The target was the phage head-tail joining protein domain-containing protein from Aureliella helgolandensis.

Target sequence: MPNAPALTLQKLLWRTLLKTRGVLVTYKATGFLIAELKVVFTRPGEDQVDMSDNFSLVSKQWDVLIDPATLVNPAGTPIEPELGHAITKIDGTVYRVQSGDGSRNCWRWSDGLQTWRRTHTVID

Starting minibinder sequence: QSVFFELGLDPEKDEAKLIFEDIIKGINKVVVSPLTKMNSILSKHAKEYGDYASRIEKAVDSDDDKEAVRLASEMVLNLFRRLQQ

Computed backbone of the complex, before any changes:
Amino acid sequence: MPNAPALTLQKLLWRTLLKTRGVLVTYKATGFLIAELKVVFTRPGEDQVDMSDNFSLVSKQWDVLIDPATLVNPAGTPIEPELGHAITKIDGTVYRVQSGDGSRNCWRWSDGLQTWRRTHTVID
Amino acid sequence: QSVFFELGLDPEKDEAKLIFEDIIKGINKVVVSPLTKMNSILSKHAKEYGDYASRIEKAVDSDDDKEAVRLASEMVLNLFRRLQQ
Repeated sequence: MPNAPALTLQKLLWRTLLKTRGVLVTYKATGFLIAELKVVFTRPGEDQVDMSDNFSLVSKQWDVLIDPATLVNPAGTPIEPELGHAITKIDGTVYRVQSGDGSRNCWRWSDGLQTWRRTHTVID
Repeated sequence: QSVFFELGLDPEKDEAKLIFEDIIKGINKVVVSPLTKMNSILSKHAKEYGDYASRIEKAVDSDDDKEAVRLASEMVLNLFRRLQQ
């Protein structure tokens, strides 16, 4: 059953956050780049942090919220984050896409309605 | 300055940026919260959240980014507190 009020509010919050605090990046996928992609950086959840890593690795882990409609190949077909992909901020900082807790894909849906791709990364 | 980068904070370092990091946490909580709990809160307080949504949309449409952030942060913090009950 659709939950339109919550979804409507989530979309408004995401659009507001993206407009006001979105960060332009270049997304390097297999065989192509997506320039000027607007994304939101956030801290990983506790279940996403590799607790066996040393403290400096924990401090470099980031989740990147990406609108699936903008993460597309040159033909316009949606793609998923994969190992080997990278996200580069304008200042040159590189965030490498990686598995979260070692048992999951490089990303997960932000919620049960599959609104955003929450992509797990580490600063290179 | 470099401490903020290692902790992953926004490189802008004013008071609004620190408040914004708390909003990002709140938005993440709202985004990942169970939709049934969210809809219950929104239904109980429909006028309040309807007013927030309308004012945020107006601020966004007017390119009033400061007002849009202020309103969104206020609403998110309000929702976050109710989600924690």

All structures and binding effects here were predicted from modelled interfaces, not measured.

When the binder was changed from N to M at position 39 and I to H at position 56, it was predicted to bind less strongly, so the starting design remained the parent. In binder helix 1, N39 had hydrogen-bonded to the backbone of target A6, while I56 in helix 2 had rested against target L12 and T16. The mutant could not be placed reliably. Methionine cannot replace that hydrogen bond, and histidine is more polar than isoleucine, so either could have been responsible.

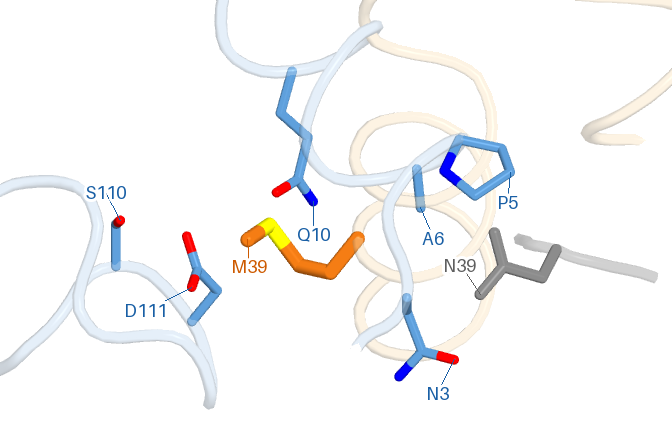
N to M at position 39, overlaid on the parent's pose, with the old side chain gray, the new one orange, and target N3, P5, A6, Q10, S110 and D111 blue. The close-ups each come from a single predicted structure, whose polar contacts are dashed; only those that persist from model to model count as bonds in the text.

The next mutant carried A to F at position 68, which diminished predicted binding. The alanine, in binder helix 3, had only grazed target T16 and T20, and no dependable pose emerged with phenylalanine. There was probably too little room for a ring.

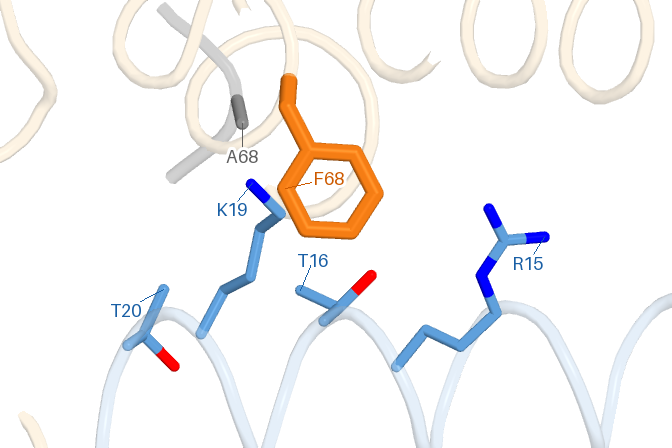
A to F at position 68, with target R15, T16, K19 and T20.

With I to V at position 27, modelled binding appeared unaffected. This residue in binder strand 3 went from brushing target L17 to brushing target Q10. Such a marginal contact presumably had little to lose from a shorter side chain. Like other neutral substitutions, it was not carried forward.

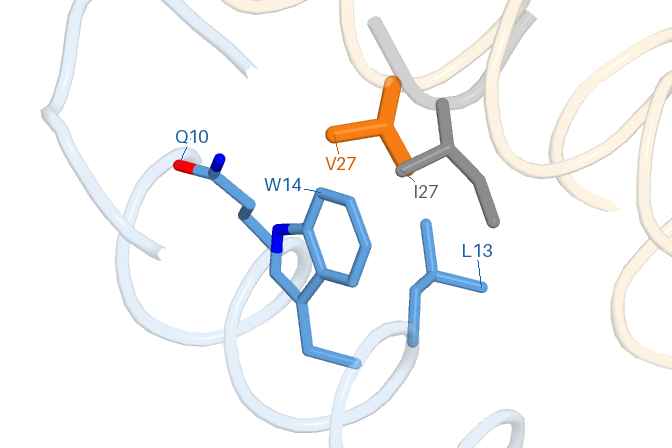
I to V at position 27, with the parent overlaid on the new pose, near target Q10, L13 and W14.

According to the predictions, E to R at position 6 plus V to P at position 69 was neutral. In binder strand 1, E6 had lacked a steady partner, and arginine only just reached target R43. In helix 3, proline kept valine's contact with target T20. Elsewhere, binder V31 gained contact with target D111, while binder D65 lost both its salt bridge to target K19 and its packing against T20. These changes may have offset one another.

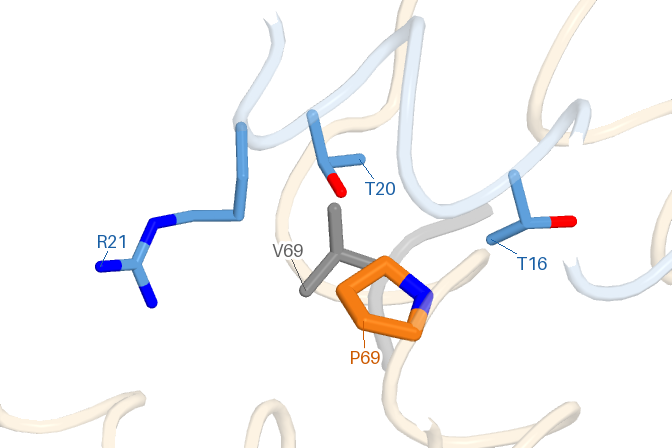
V to P at position 69, with target T16, T20 and R21.

Next came A to R at position 68, predicted to bind more loosely than the parent. Alanine's light contact with target T16 and T20 gave way to an uncertain pose. Since a flexible, charged side chain had now hurt as well as an aromatic one, size seemed the likely problem.

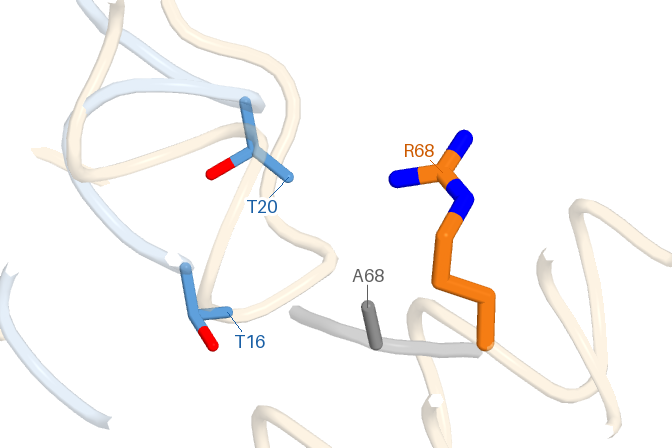
A to R at position 68, overlaid on the parent's pose, with target T16 and T20.

When given E to Q at position 57, the binder was expected to bind about as strongly as before. The glutamate in helix 2 had lain against target L12, whereas glutamine hydrogen-bonded to target R15 in a shifted pose. The negative charge seemed dispensable, perhaps because one contact replaced another.

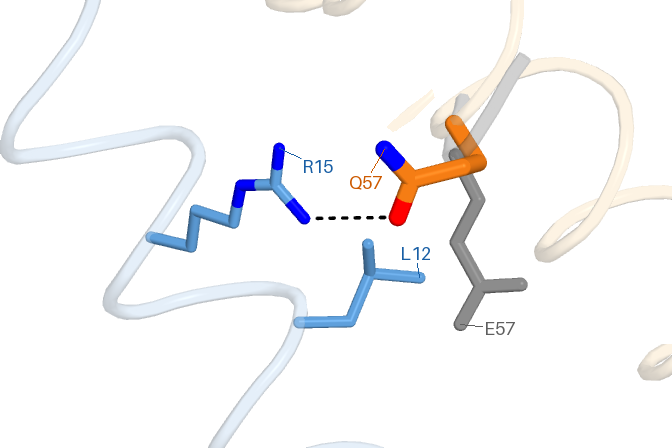
E to Q at position 57, with target L12 and R15.

Another mutant combined I to L at position 24 with D to G at position 63, leaving predicted binding essentially unchanged. Both sat in binder loops. I24 had skimmed target L17 and T42, and as the pose moved, leucine settled against target L13, W14 and L17. Glycine gave up the aspartate's salt bridge to target K19, retaining only a faint contact. Added hydrophobic packing may have paid for the lost charge pair.

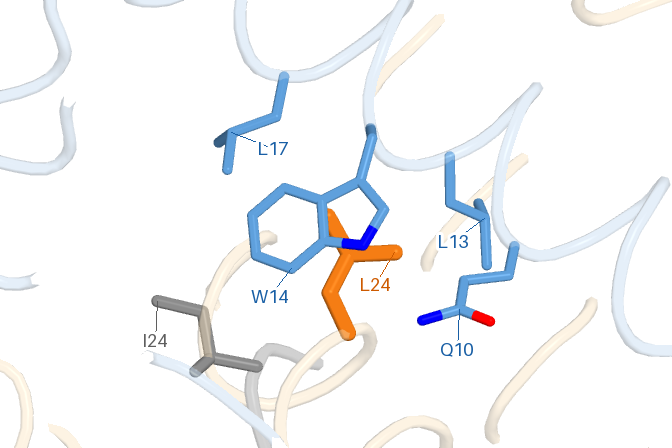
I to L at position 24, with the parent overlaid on the new pose, near target Q10, L13, W14 and L17.

In the presence of F to R at position 20, computed binding appeared unaffected. The ring, in binder strand 2, had leaned on target L17, while arginine found no lasting partner and the pose shifted. That hydrophobic contact was apparently not essential to this parent.

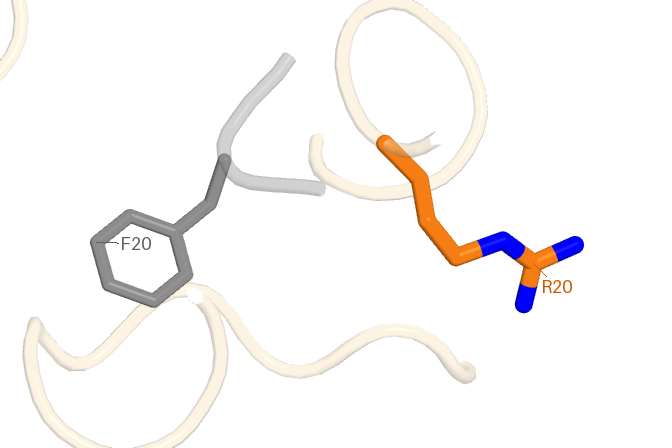
F to R at position 20, with the parent overlaid on the new pose and no target residue near enough to draw.

In the models, Q to S at position 1 together with M to L at position 75 boosted binding, and this mutant became the parent. Neither residue at the binder's N-terminus held a steady target contact. In helix 3, M75 had touched target L9 and L13, whereas leucine touched only L9, so the contacts did not explain the gain. The less flexible leucine may have suited this hydrophobic patch, but neither substitution was tested alone.

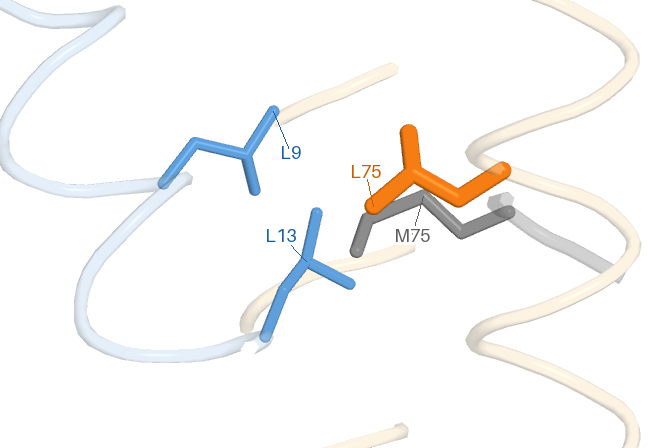
M to L at position 75, with target L9 and L13.

Then came V to R at position 60, predicted to bind far more loosely than the new parent. Valine in binder helix 2 had nestled against target T16 and K19, and the mutant had no convincing pose. Arginine probably crowded this spot, and it would also have brought positive charge near target K19 and R15.

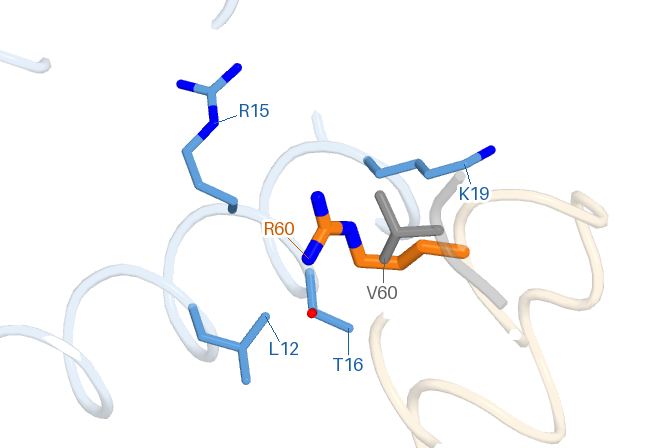
V to R at position 60, with target L12, R15, T16 and K19.

When changed from F to V at position 20 and V to L at position 31, the binder was predicted to hold about as strongly as the parent. V20 kept the contact with target L17 and added target R21. In strand 3, L31 reached target D111 and L113, where valine had made no steady contact. The extra packing brought no evident benefit.

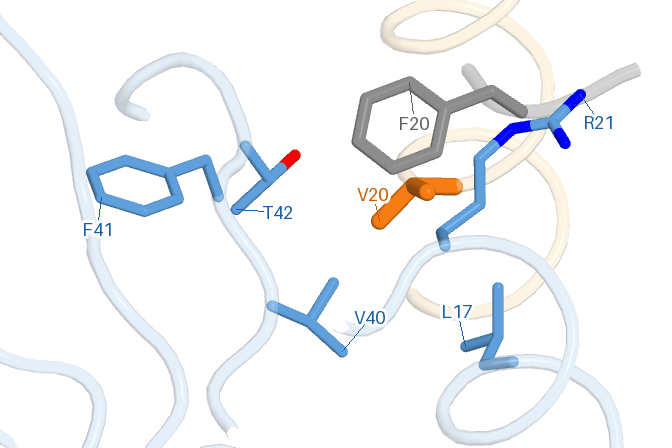
F to V at position 20, with target L17, R21, V40, F41 and T42.

The following mutant paired S to A at position 2 with L to M at position 35, and predicted binding was unaffected. Position 2, in the binder's opening loop, had no stable partner either way. In helix 1, methionine pressed against target A6, which leucine had only grazed, and binder F20 picked up target T20. Again, added contact made little difference.

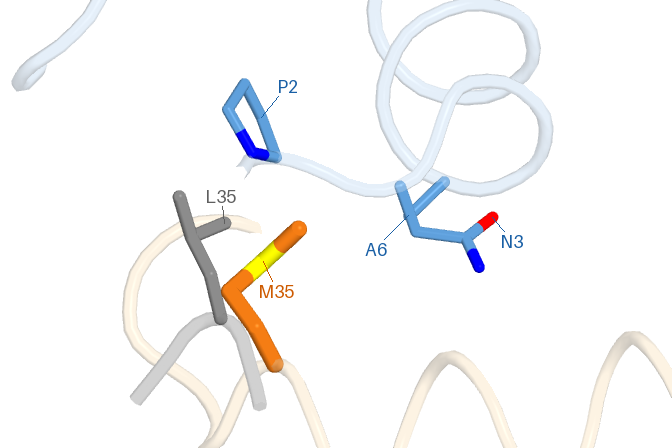
L to M at position 35, with target P2, N3 and A6.

With A to H at position 68, modelled binding appeared greatly diminished. Alanine had still been lightly touching target T16 and T20, and histidine left the binder without a reliable placement. Phenylalanine, arginine and histidine differ in chemistry but are all bulky, which strengthened the inference that this position needed to stay small.

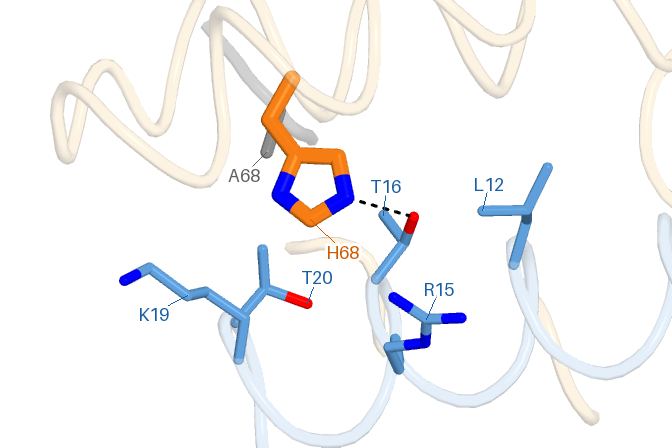
A to H at position 68, with target L12, R15, T16, K19 and T20.

By the calculations, L to A at position 42 plus L to F at position 75 severely compromised binding. L42 in binder helix 1 had covered target P5, A6 and L9, and binder L75 had met that same L9. No trustworthy pose remained. Alanine may have left a hydrophobic gap, or phenylalanine may have overfilled its site, but the effects could not be separated.

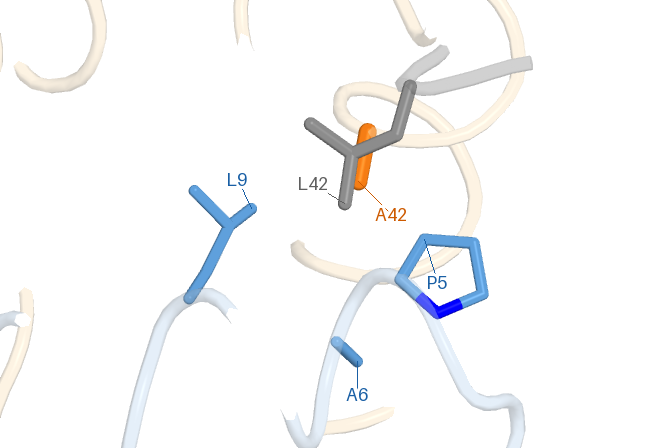
L to A at position 42, with target P5, A6 and L9.

Next was G to N at position 8, probably indistinguishable from the parent in predicted binding. Neither residue at this site in binder strand 1 engaged the target consistently, which fitted the lack of effect.

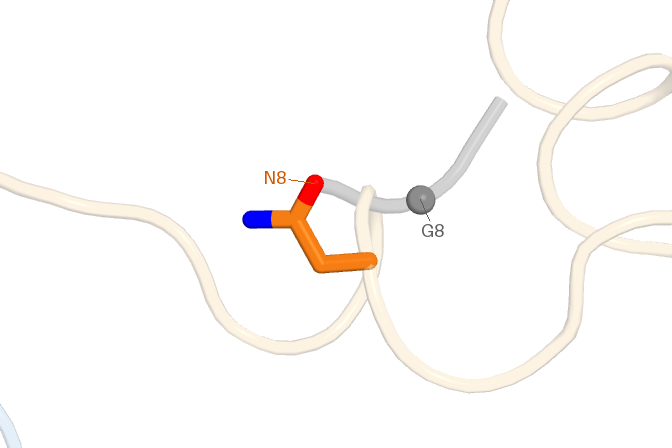
G to N at position 8, with no target residue near enough to draw.

When given V to A at position 30, the binder was expected to bind about as strongly as the parent. The pose moved, but this strand 3 position had no persistent target contact before or after, so trimming it seemingly removed nothing the interface needed.

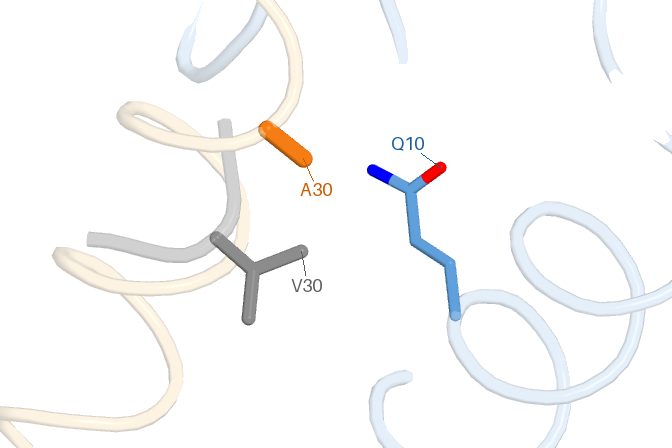
V to A at position 30, with target Q10.

I to L at position 24 was then examined alone, and predicted binding was unaffected. In this parent, the loop isoleucine lay against target W14, and leucine did the same. Either hydrophobic isomer seemed to suit the tryptophan ring.

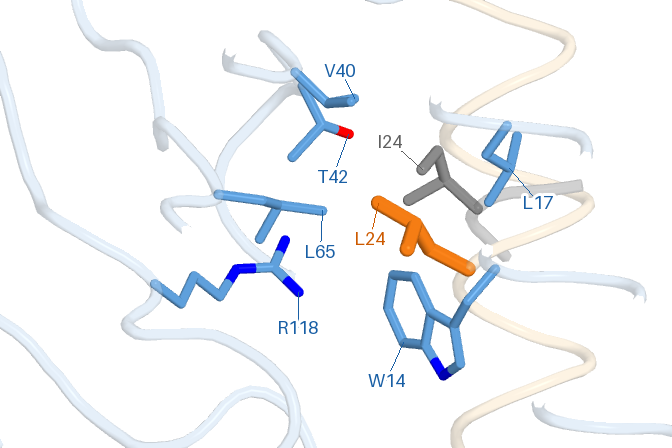
I to L at position 24, with target W14, L17, V40, T42, L65 and R118.

In the presence of I to E at position 23, computed binding appeared greatly enhanced, and this mutant became the parent. Neither residue in this binder loop made steady contact with the target. Instead the pose shifted, with binder S1 gaining a backbone hydrogen bond to target R21 and binder F4 packing against target L17 and R21. The effect was presumably indirect: replacing a hydrophobic side chain with a charged one may have favored an arrangement that presented the binder's N-terminal segment to the target.

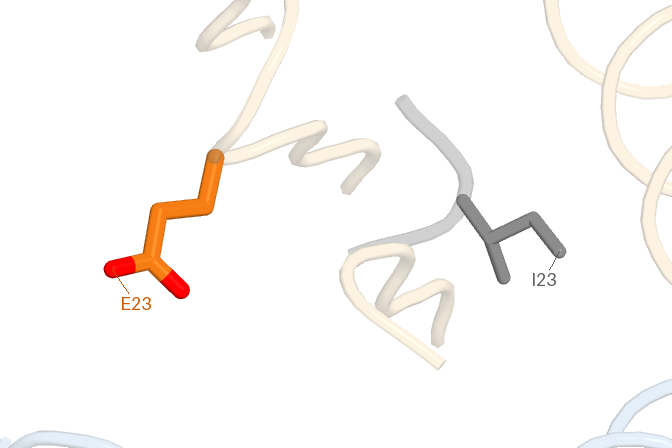
I to E at position 23, with the earlier binder overlaid on the new pose and no target residue near enough to draw.

According to the predictions, E to M at position 6 sharply compromised binding. In the new parent, binder E6 had formed a salt bridge with target R118. Methionine merely brushed target L13, the pose changed, and binder F4 lost its hold on target L17, R21 and V40. The charge pair probably helped anchor strand 1. Arginine had been tolerated here in an earlier double mutant, but in that parent E6 had no steady partner to lose.

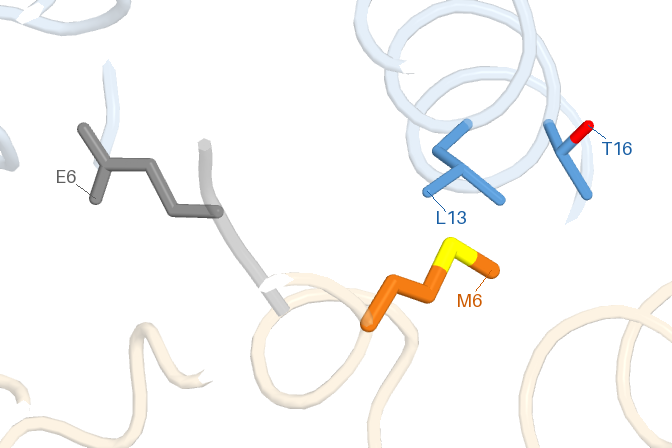
E to M at position 6, with the parent overlaid on the new pose, near target L13 and T16.

The best design overall carried Q to S at position 1, I to E at position 23 and M to L at position 75. It was predicted to bind far better than the start, with a confidently modelled interface.

Final sequence: SSVFFELGLDPEKDEAKLIFEDEIKGINKVVVSPLTKMNSILSKHAKEYGDYASRIEKAVDSDDDKEAVRLASELVLNLFRRLQQ

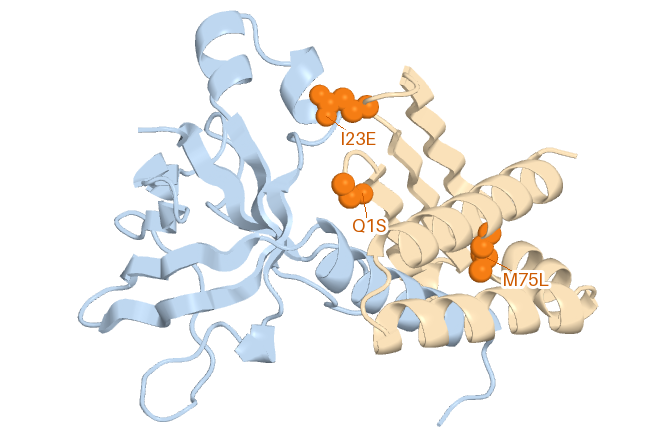
The whole final complex, with the target pale blue, the binder pale orange, and side chains that differ from the start as orange spheres.

The predictions favored hydrophobic coverage of the target's helical face. Binder M38, L42, L75 and V76 covered the patch formed by target P5, A6, L9 and L13, while binder I56, V60 and V69 continued along target L12, T16, K19 and T20. Around them, binder N39 hydrogen-bonded to the backbone of target A6, and the binder's acidic D61, D63 and D65 paired with target R15 or K19. Individual bridges to K19 had, however, been lost in double mutants without a net cost.

The models also favored glutamate at binder position 23 and an engaged N-terminal strand. The binder's aromatic F4 lay against target L17, R21, V40, T42 and L65, its F5 met target L13, T16 and L17, and its acidic E6 paired with target R118. Binder L7 and L9 added packing and backbone hydrogen bonds, at target Q10 and the target's D111 to L113 loop respectively.

The changes predicted to be worth avoiding were bulk at binder position 68, arginine in place of the compact V60, and loss of the acid at position 6 once it had a partner. On the less specific evidence of double mutants, the predictions also favored keeping a hydrogen-bonding amide at position 39 and medium-sized aliphatic side chains at positions 42, 56 and 75.